Engineer: The target is N(4)-acetylcytidine amidohydrolase from Vibrio atlanticus: MTAPTTMTFFERFETDILSGKKTITIRDESERNYQPGSVVEVSTLEQGRVFCNLKIISVEPILFYDLGEFHAQQENMTLDVLKDVIQDIYPGISQLYVVSYELV

The starting minibinder is: DELLTKKEKRKLYKSFVRTARRLKKRLGISQKSFKRVAKMFYNYLNDPNIEVTKSTGQKQRRDLLKAFL

A model of the two together, with the target as the first chain:
Amino acid sequence: MTAPTTMTFFERFETDILSGKKTITIRDESERNYQPGSVVEVSTLEQGRVFCNLKIISVEPILFYDLGEFHAQQENMTLDVLKDVIQDIYPGISQLYVVSYELV
Amino acid sequence: DELLTKKEKRKLYKSFVRTARRLKKRLGISQKSFKRVAKMFYNYLNDPNIEVTKSTGQKQRRDLLKAFL
């Protein structure tokens, strides 16, 4: 099981990522294996257009219940909306992973 | 883990579109972006070279939707 070398976001996040405003993403267990120190190639989902590279800083577990205003701010949503979005994507999930990164 | 029938694929597609449309409305993504993602899932489910099971269909759903985070 090798560490991923790519990451994909909707275009809505491109500006936030490039400005350094969004430095995390929230994923499930299937993506807990990003390797700290590695660099991933980032593209838009809509067109597959590569727009930057990110260095992975850390992968830390978090419970759904413990999501807070920091995560909501990072995702450019209110906390209530973030929780609803996560349940839409990962129905019934309780254990999530915060993947932290920085622009390189 | 069983191959999905055509009826089950249609049901999964409709469920995906309903969820993606709700996310579009809440997060303000464009109609163009929404239509592209919906088409991606439709093409996956109906690709004759892909044997879609319940588990692989759900994985593709998650892989597309997680880009909202």

Analyst: All structures and binding effects here come from computational prediction, not from laboratory measurement.

Engineer: The binder's R61, in helix 3, hydrogen-bonds to the backbone of the target's D88 and I89. Will R61M let the binder engage more strongly?

Analyst: No, about as strongly in the prediction, so the starting design remains the current lead. Methionine finds no lasting contact, and the binder's R62 loses its salt bridge to target D28. Those polar links appear dispensable here.

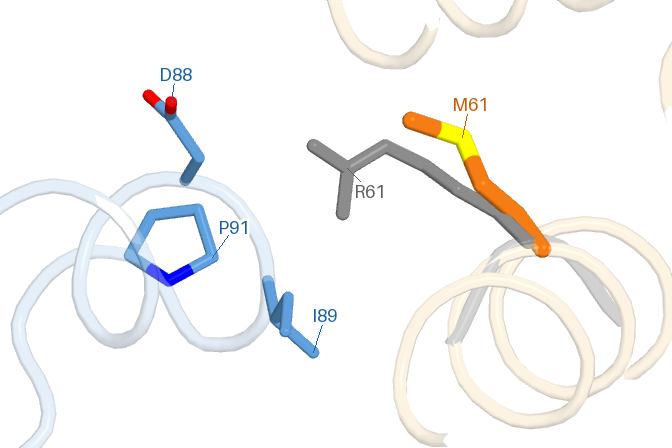
R61M beside target D88, I89 and P91, with the old side chain gray, the new one orange and target residues blue. Only one of the repeated predictions is pictured each time, with dashes for its possible hydrogen bonds; the text goes by what most predictions agree on, which may be fewer bonds.

Engineer: The binder's loop residue I29 touches target F10 and R12, and its F68, in helix 3, also meets F10. Its terminal L69 nestles against target I26, E75, I86 and I89, while its backbone bonds to K22 and T25. Does combining I29V, F68W and L69W improve binding?

Analyst: No, predicted binding is far worse, and the mutant is dropped. V29 and W68 still meet target F10, and W69 additionally reaches target L82, V85 and Y90, but the binder's R61 and K66 lose hydrogen bonds. Two bulky tryptophans may displace helix 3, though no single mutation can be blamed.

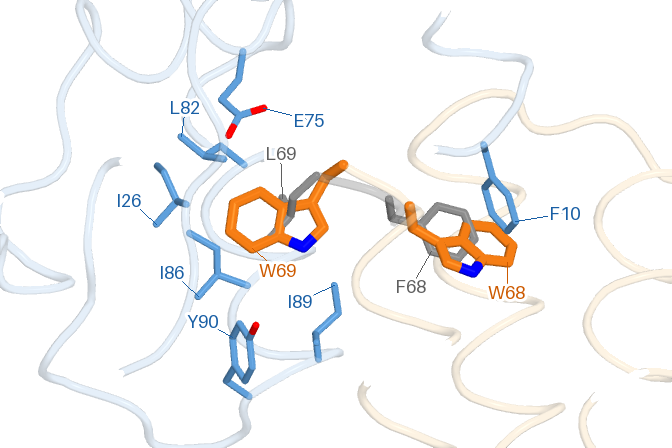
L69W and F68W among target F10, I26, E75, I86 and I89.

Engineer: The binder's A67, in helix 3, sits against target F9, F10 and L45 and shares a backbone hydrogen bond with F10. Would I regret ordering A67G?

Analyst: Probably; modelled binding gets worse, so alanine stays. Glycine keeps the hydrogen bond but loses the packing, and the binder's L69 leaves target I26. The methyl group likely fills a useful space, and glycine may also loosen the helix.

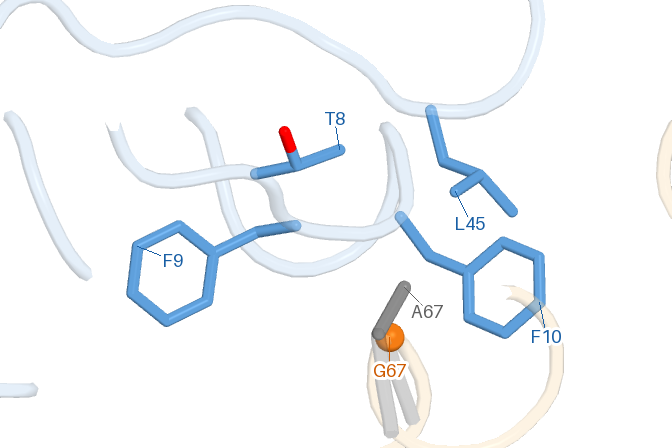
A67G next to target T8, F9, F10 and L45.

Engineer: Next door, the binder's K66 lies along target R27 and E31, bonding to R27 through its backbone and forming a salt bridge with E31. Does K66Y hold on as well?

Analyst: No, it is predicted to hold less well, and lysine is kept. Tyrosine still touches both residues and hydrogen-bonds to target D28, S30 and Y90, but the salt bridge and backbone bond vanish. The binder's D63 also ends up near target E31, so the new bonds may not repay a poorer charge match.

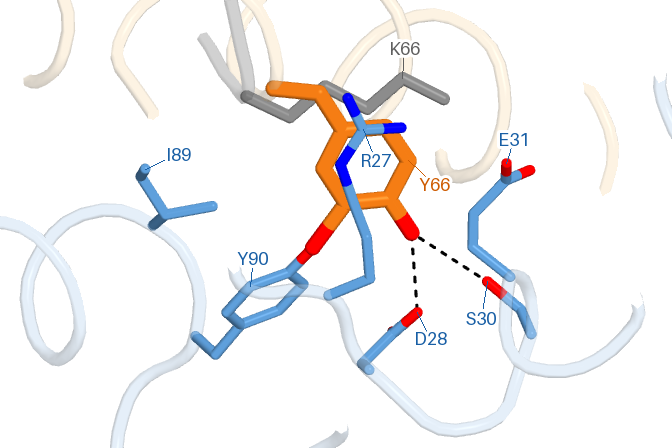
K66Y with target R27, D28, S30, E31 and Y90.

Engineer: In helix 1, the binder's L27 rests against target M77 and V85. Will L27E make it engage more strongly?

Analyst: No, slightly less strongly in the model, so leucine stays. Glutamate keeps those contacts and adds a salt bridge and a backbone hydrogen bond to target R12, while the binder's V37 leaves target F10. Placing a charge beside nonpolar side chains may cost a little more than the bridge returns.

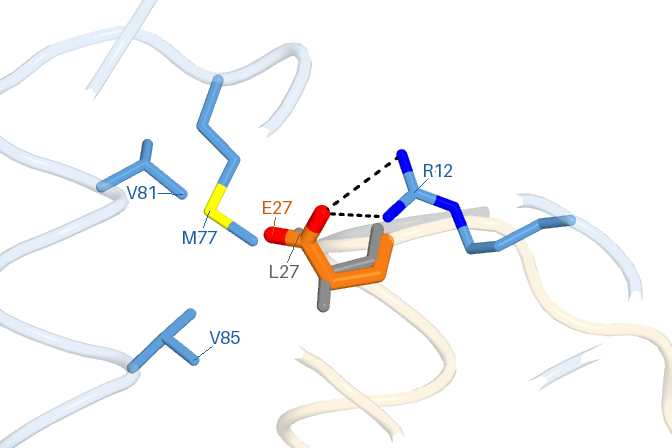
L27E near target R12, M77 and V85.

Engineer: The binder's R26, in helix 1, pairs with target D84, while its A67 and F68 sit at the target's F10 patch. Do R26K, A67I and F68V together improve binding?

Analyst: No, the computed effect is roughly neutral, and the current lead stands. K26 shifts its salt bridge to target D88, I67 adds target T8, and V68 only grazes the surface. The binder's S33 trades target E46 for F10. Position 67 seems able to accept more bulk, although gains and losses could be cancelling.

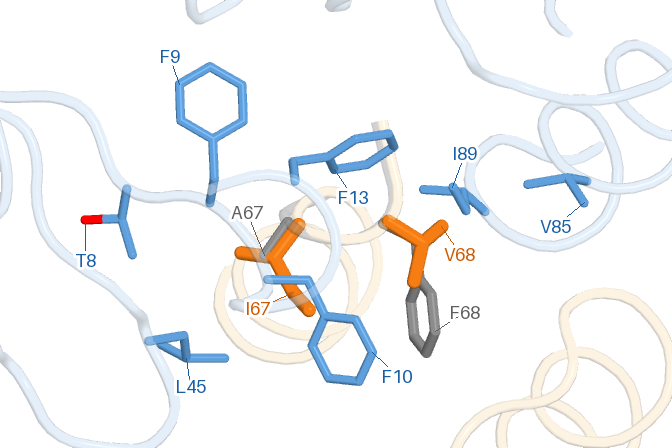
A67I and F68V with target T8, F9, F10, F13 and L45.

Engineer: The binder's I29 meets target F10 and R12, its R36 in helix 2 leans on target E46, and its L64 in helix 3 touches target L45. Would I regret ordering I29L, R36I and L64I together?

Analyst: No, predicted binding improves, and this mutant becomes the current lead. L29 keeps target F10, I36 keeps target E46, and I64 only brushes target F10 and L45. The backbone of binder L27 gains a hydrogen bond to target R12. That bond also appears in weaker mutants, so the contacts don't readily explain the gain.

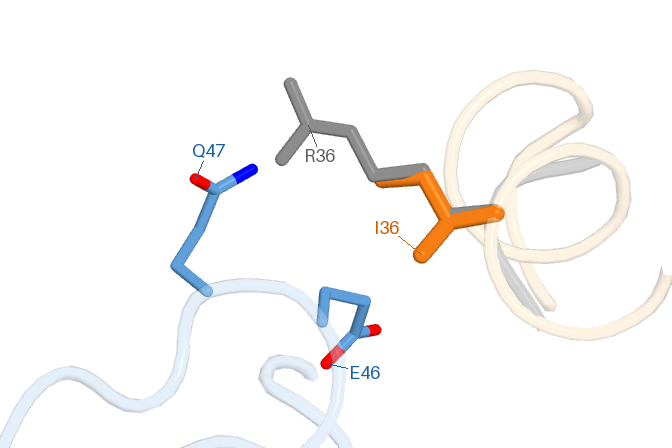
R36I beside target E46 and Q47.

Engineer: The binder's K32, in helix 2, has no stable partner on the target. Does the K32R mutant hold on as well as before?

Analyst: Yes, just as well by prediction, and it isn't carried forward. Arginine merely skims target Q47, so exchanging positive side chains at this edge probably matters little.

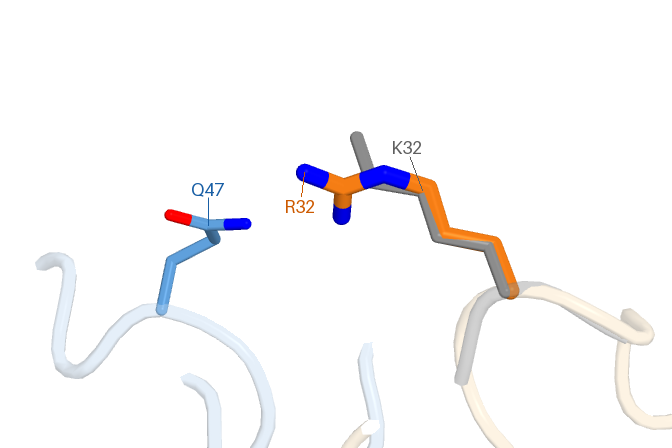
K32R near target Q47.

Engineer: The binder's neighbouring S33 touches target E46 and hydrogen-bonds to it. Will S33D strengthen engagement?

Analyst: No, expected binding is about the same, so serine stays. Aspartate loses the bond and puts a negative charge near target E46, but touches target F10. The binder's R26 also gains a salt bridge to target D88, which may help offset the repulsion.

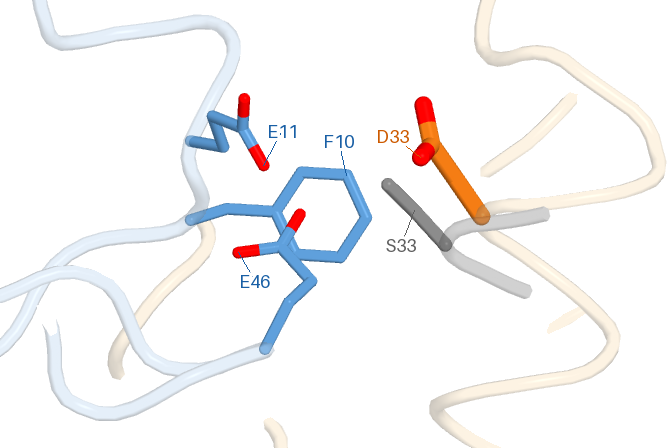
S33D with target F10, E11 and E46.

Engineer: The binder's I64 makes only glancing contact with target F10 and L45. Does going back with I64L improve binding?

Analyst: No, it's roughly neutral in the model, and I64 remains. Leucine touches the same residues just as lightly. That suggests the triple mutant owes its gain to I29L, R36I or both.

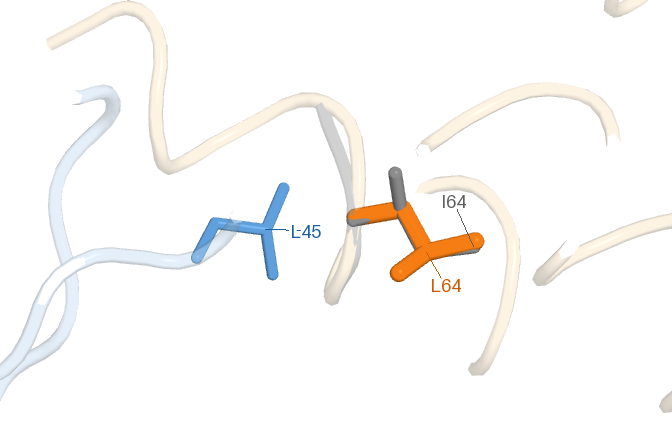
I64L beside target L45.

Engineer: The binder's T19, in helix 1, touches target D88. Its V37, in helix 2, meets target F10 and L45, and its F68 also meets F10. Would I regret ordering T19I, V37F and F68L together?

Analyst: Not really; predicted binding is essentially unchanged, and so the current lead stays. All three keep their partners, and F37 adds target E46, while the binder's L27 loses its bond to target R12. These positions seem to tolerate other nonpolar side chains, though their separate effects are unknown.

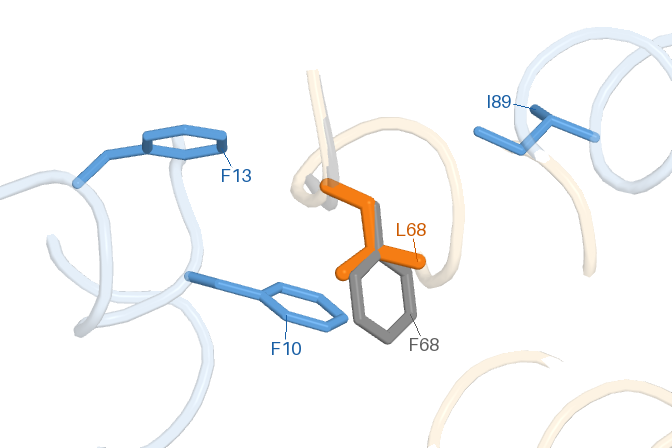
F68L with target F10, F13 and I89.

Engineer: The binder's R61 still bonds to the backbone of target D88 and I89. Does R61Y hold on as well?

Analyst: No, its computed hold is weaker, so arginine stays. Tyrosine makes no persistent contact, and the binder's K66 comes close to the like-charged target R27. Methionine loses the same bonds without penalty in the starting design, so the cost may come from the bulky ring or the changed background.

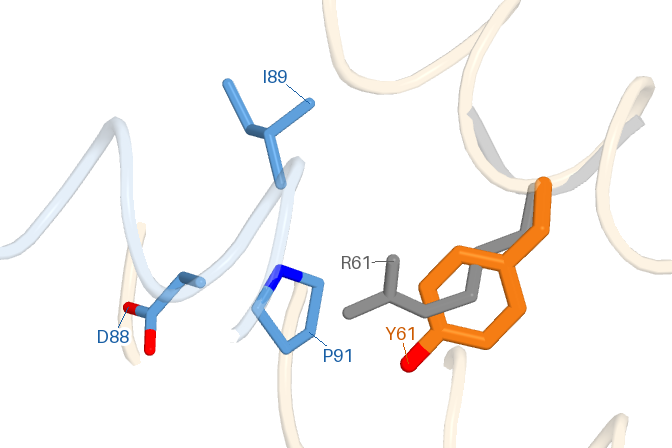
R61Y near target D88, I89 and P91.

Engineer: In the current lead, M40 of helix 2 lies against target L45 and E46. Will M40Q let the binder engage more strongly?

Analyst: Yes, more strongly in the prediction, making this the current lead. Glutamine only brushes those two residues, so added contact doesn't account for it. A polar side chain may simply suit this spot beside a charged residue.

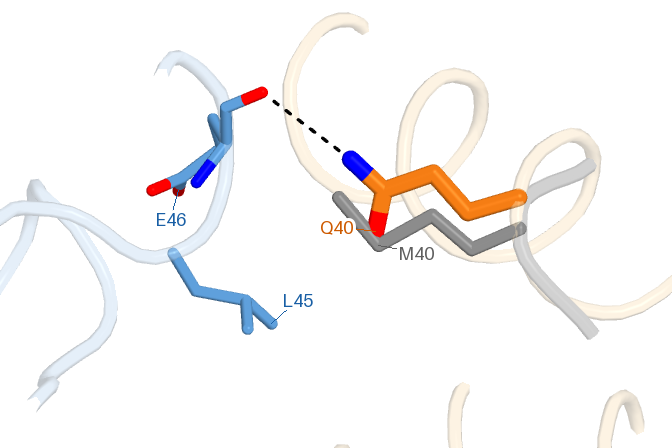
M40Q beside target L45 and E46.

Engineer: The binder's F68 now rests against target F10 and F13. Does F68A improve binding?

Analyst: Yes, slightly, according to the model, and it is kept. Alanine still touches target F10. The binder's R26 gains contact with target V85 and a salt bridge to D88, and its L29 reaches target R12. Removing the ring may let helix 1 and the following loop settle closer.

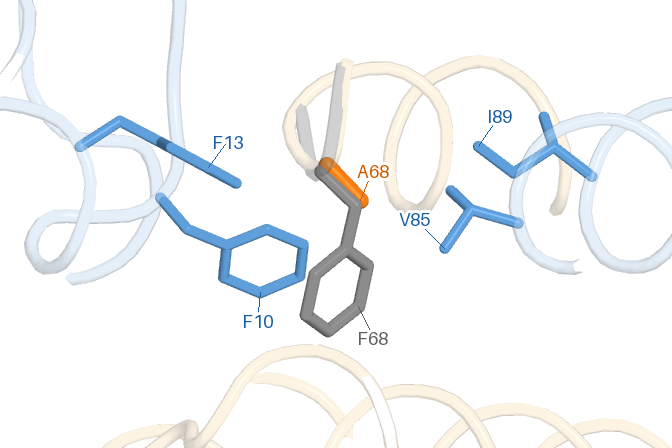
F68A among target F10, F13, V85 and I89.

Engineer: Which design comes out best overall?

Analyst: The one carrying I29L, R36I, M40Q, L64I and F68A. It is predicted to bind far better than the start, and its interface is modelled with confidence. In that complex, the binder's Q40 hydrogen-bonds to the backbone of target L45. Its sequence is: DELLTKKEKRKLYKSFVRTARRLKKRLGLSQKSFKIVAKQFYNYLNDPNIEVTKSTGQKQRRDILKAAL

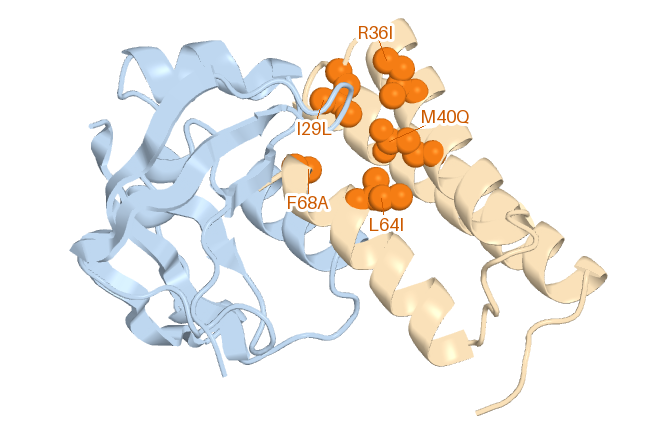
The whole final complex, with the target pale blue, the binder pale orange and side chains that differ from the start as orange spheres.

Engineer: So what does this target want from a binder?

Analyst: The predictions favor modestly sized nonpolar side chains on two target patches. The binder's L29, V37, A67 and A68 cover the one around F10 and L45, while its L23, L27, L65 and L69 cover the one around V85 and I89. Backbone hydrogen bonds from binder positions 66, 67 and 69 secure the tail. Positive charges flank these patches, with binder K66 meeting target E31, and binder R22 and R26 facing the target's acidic D84 and D88.

On the binder, they also favor glutamine at 40, alanine at 68 by a small margin, and L29 and I36 taken together. Positions 32, 33 and 64 tolerate the swaps tried. They disfavor glycine at 67, tyrosine at 61 or 66, glutamate at 27 mildly, and above all the two tail tryptophans combined with valine at 29.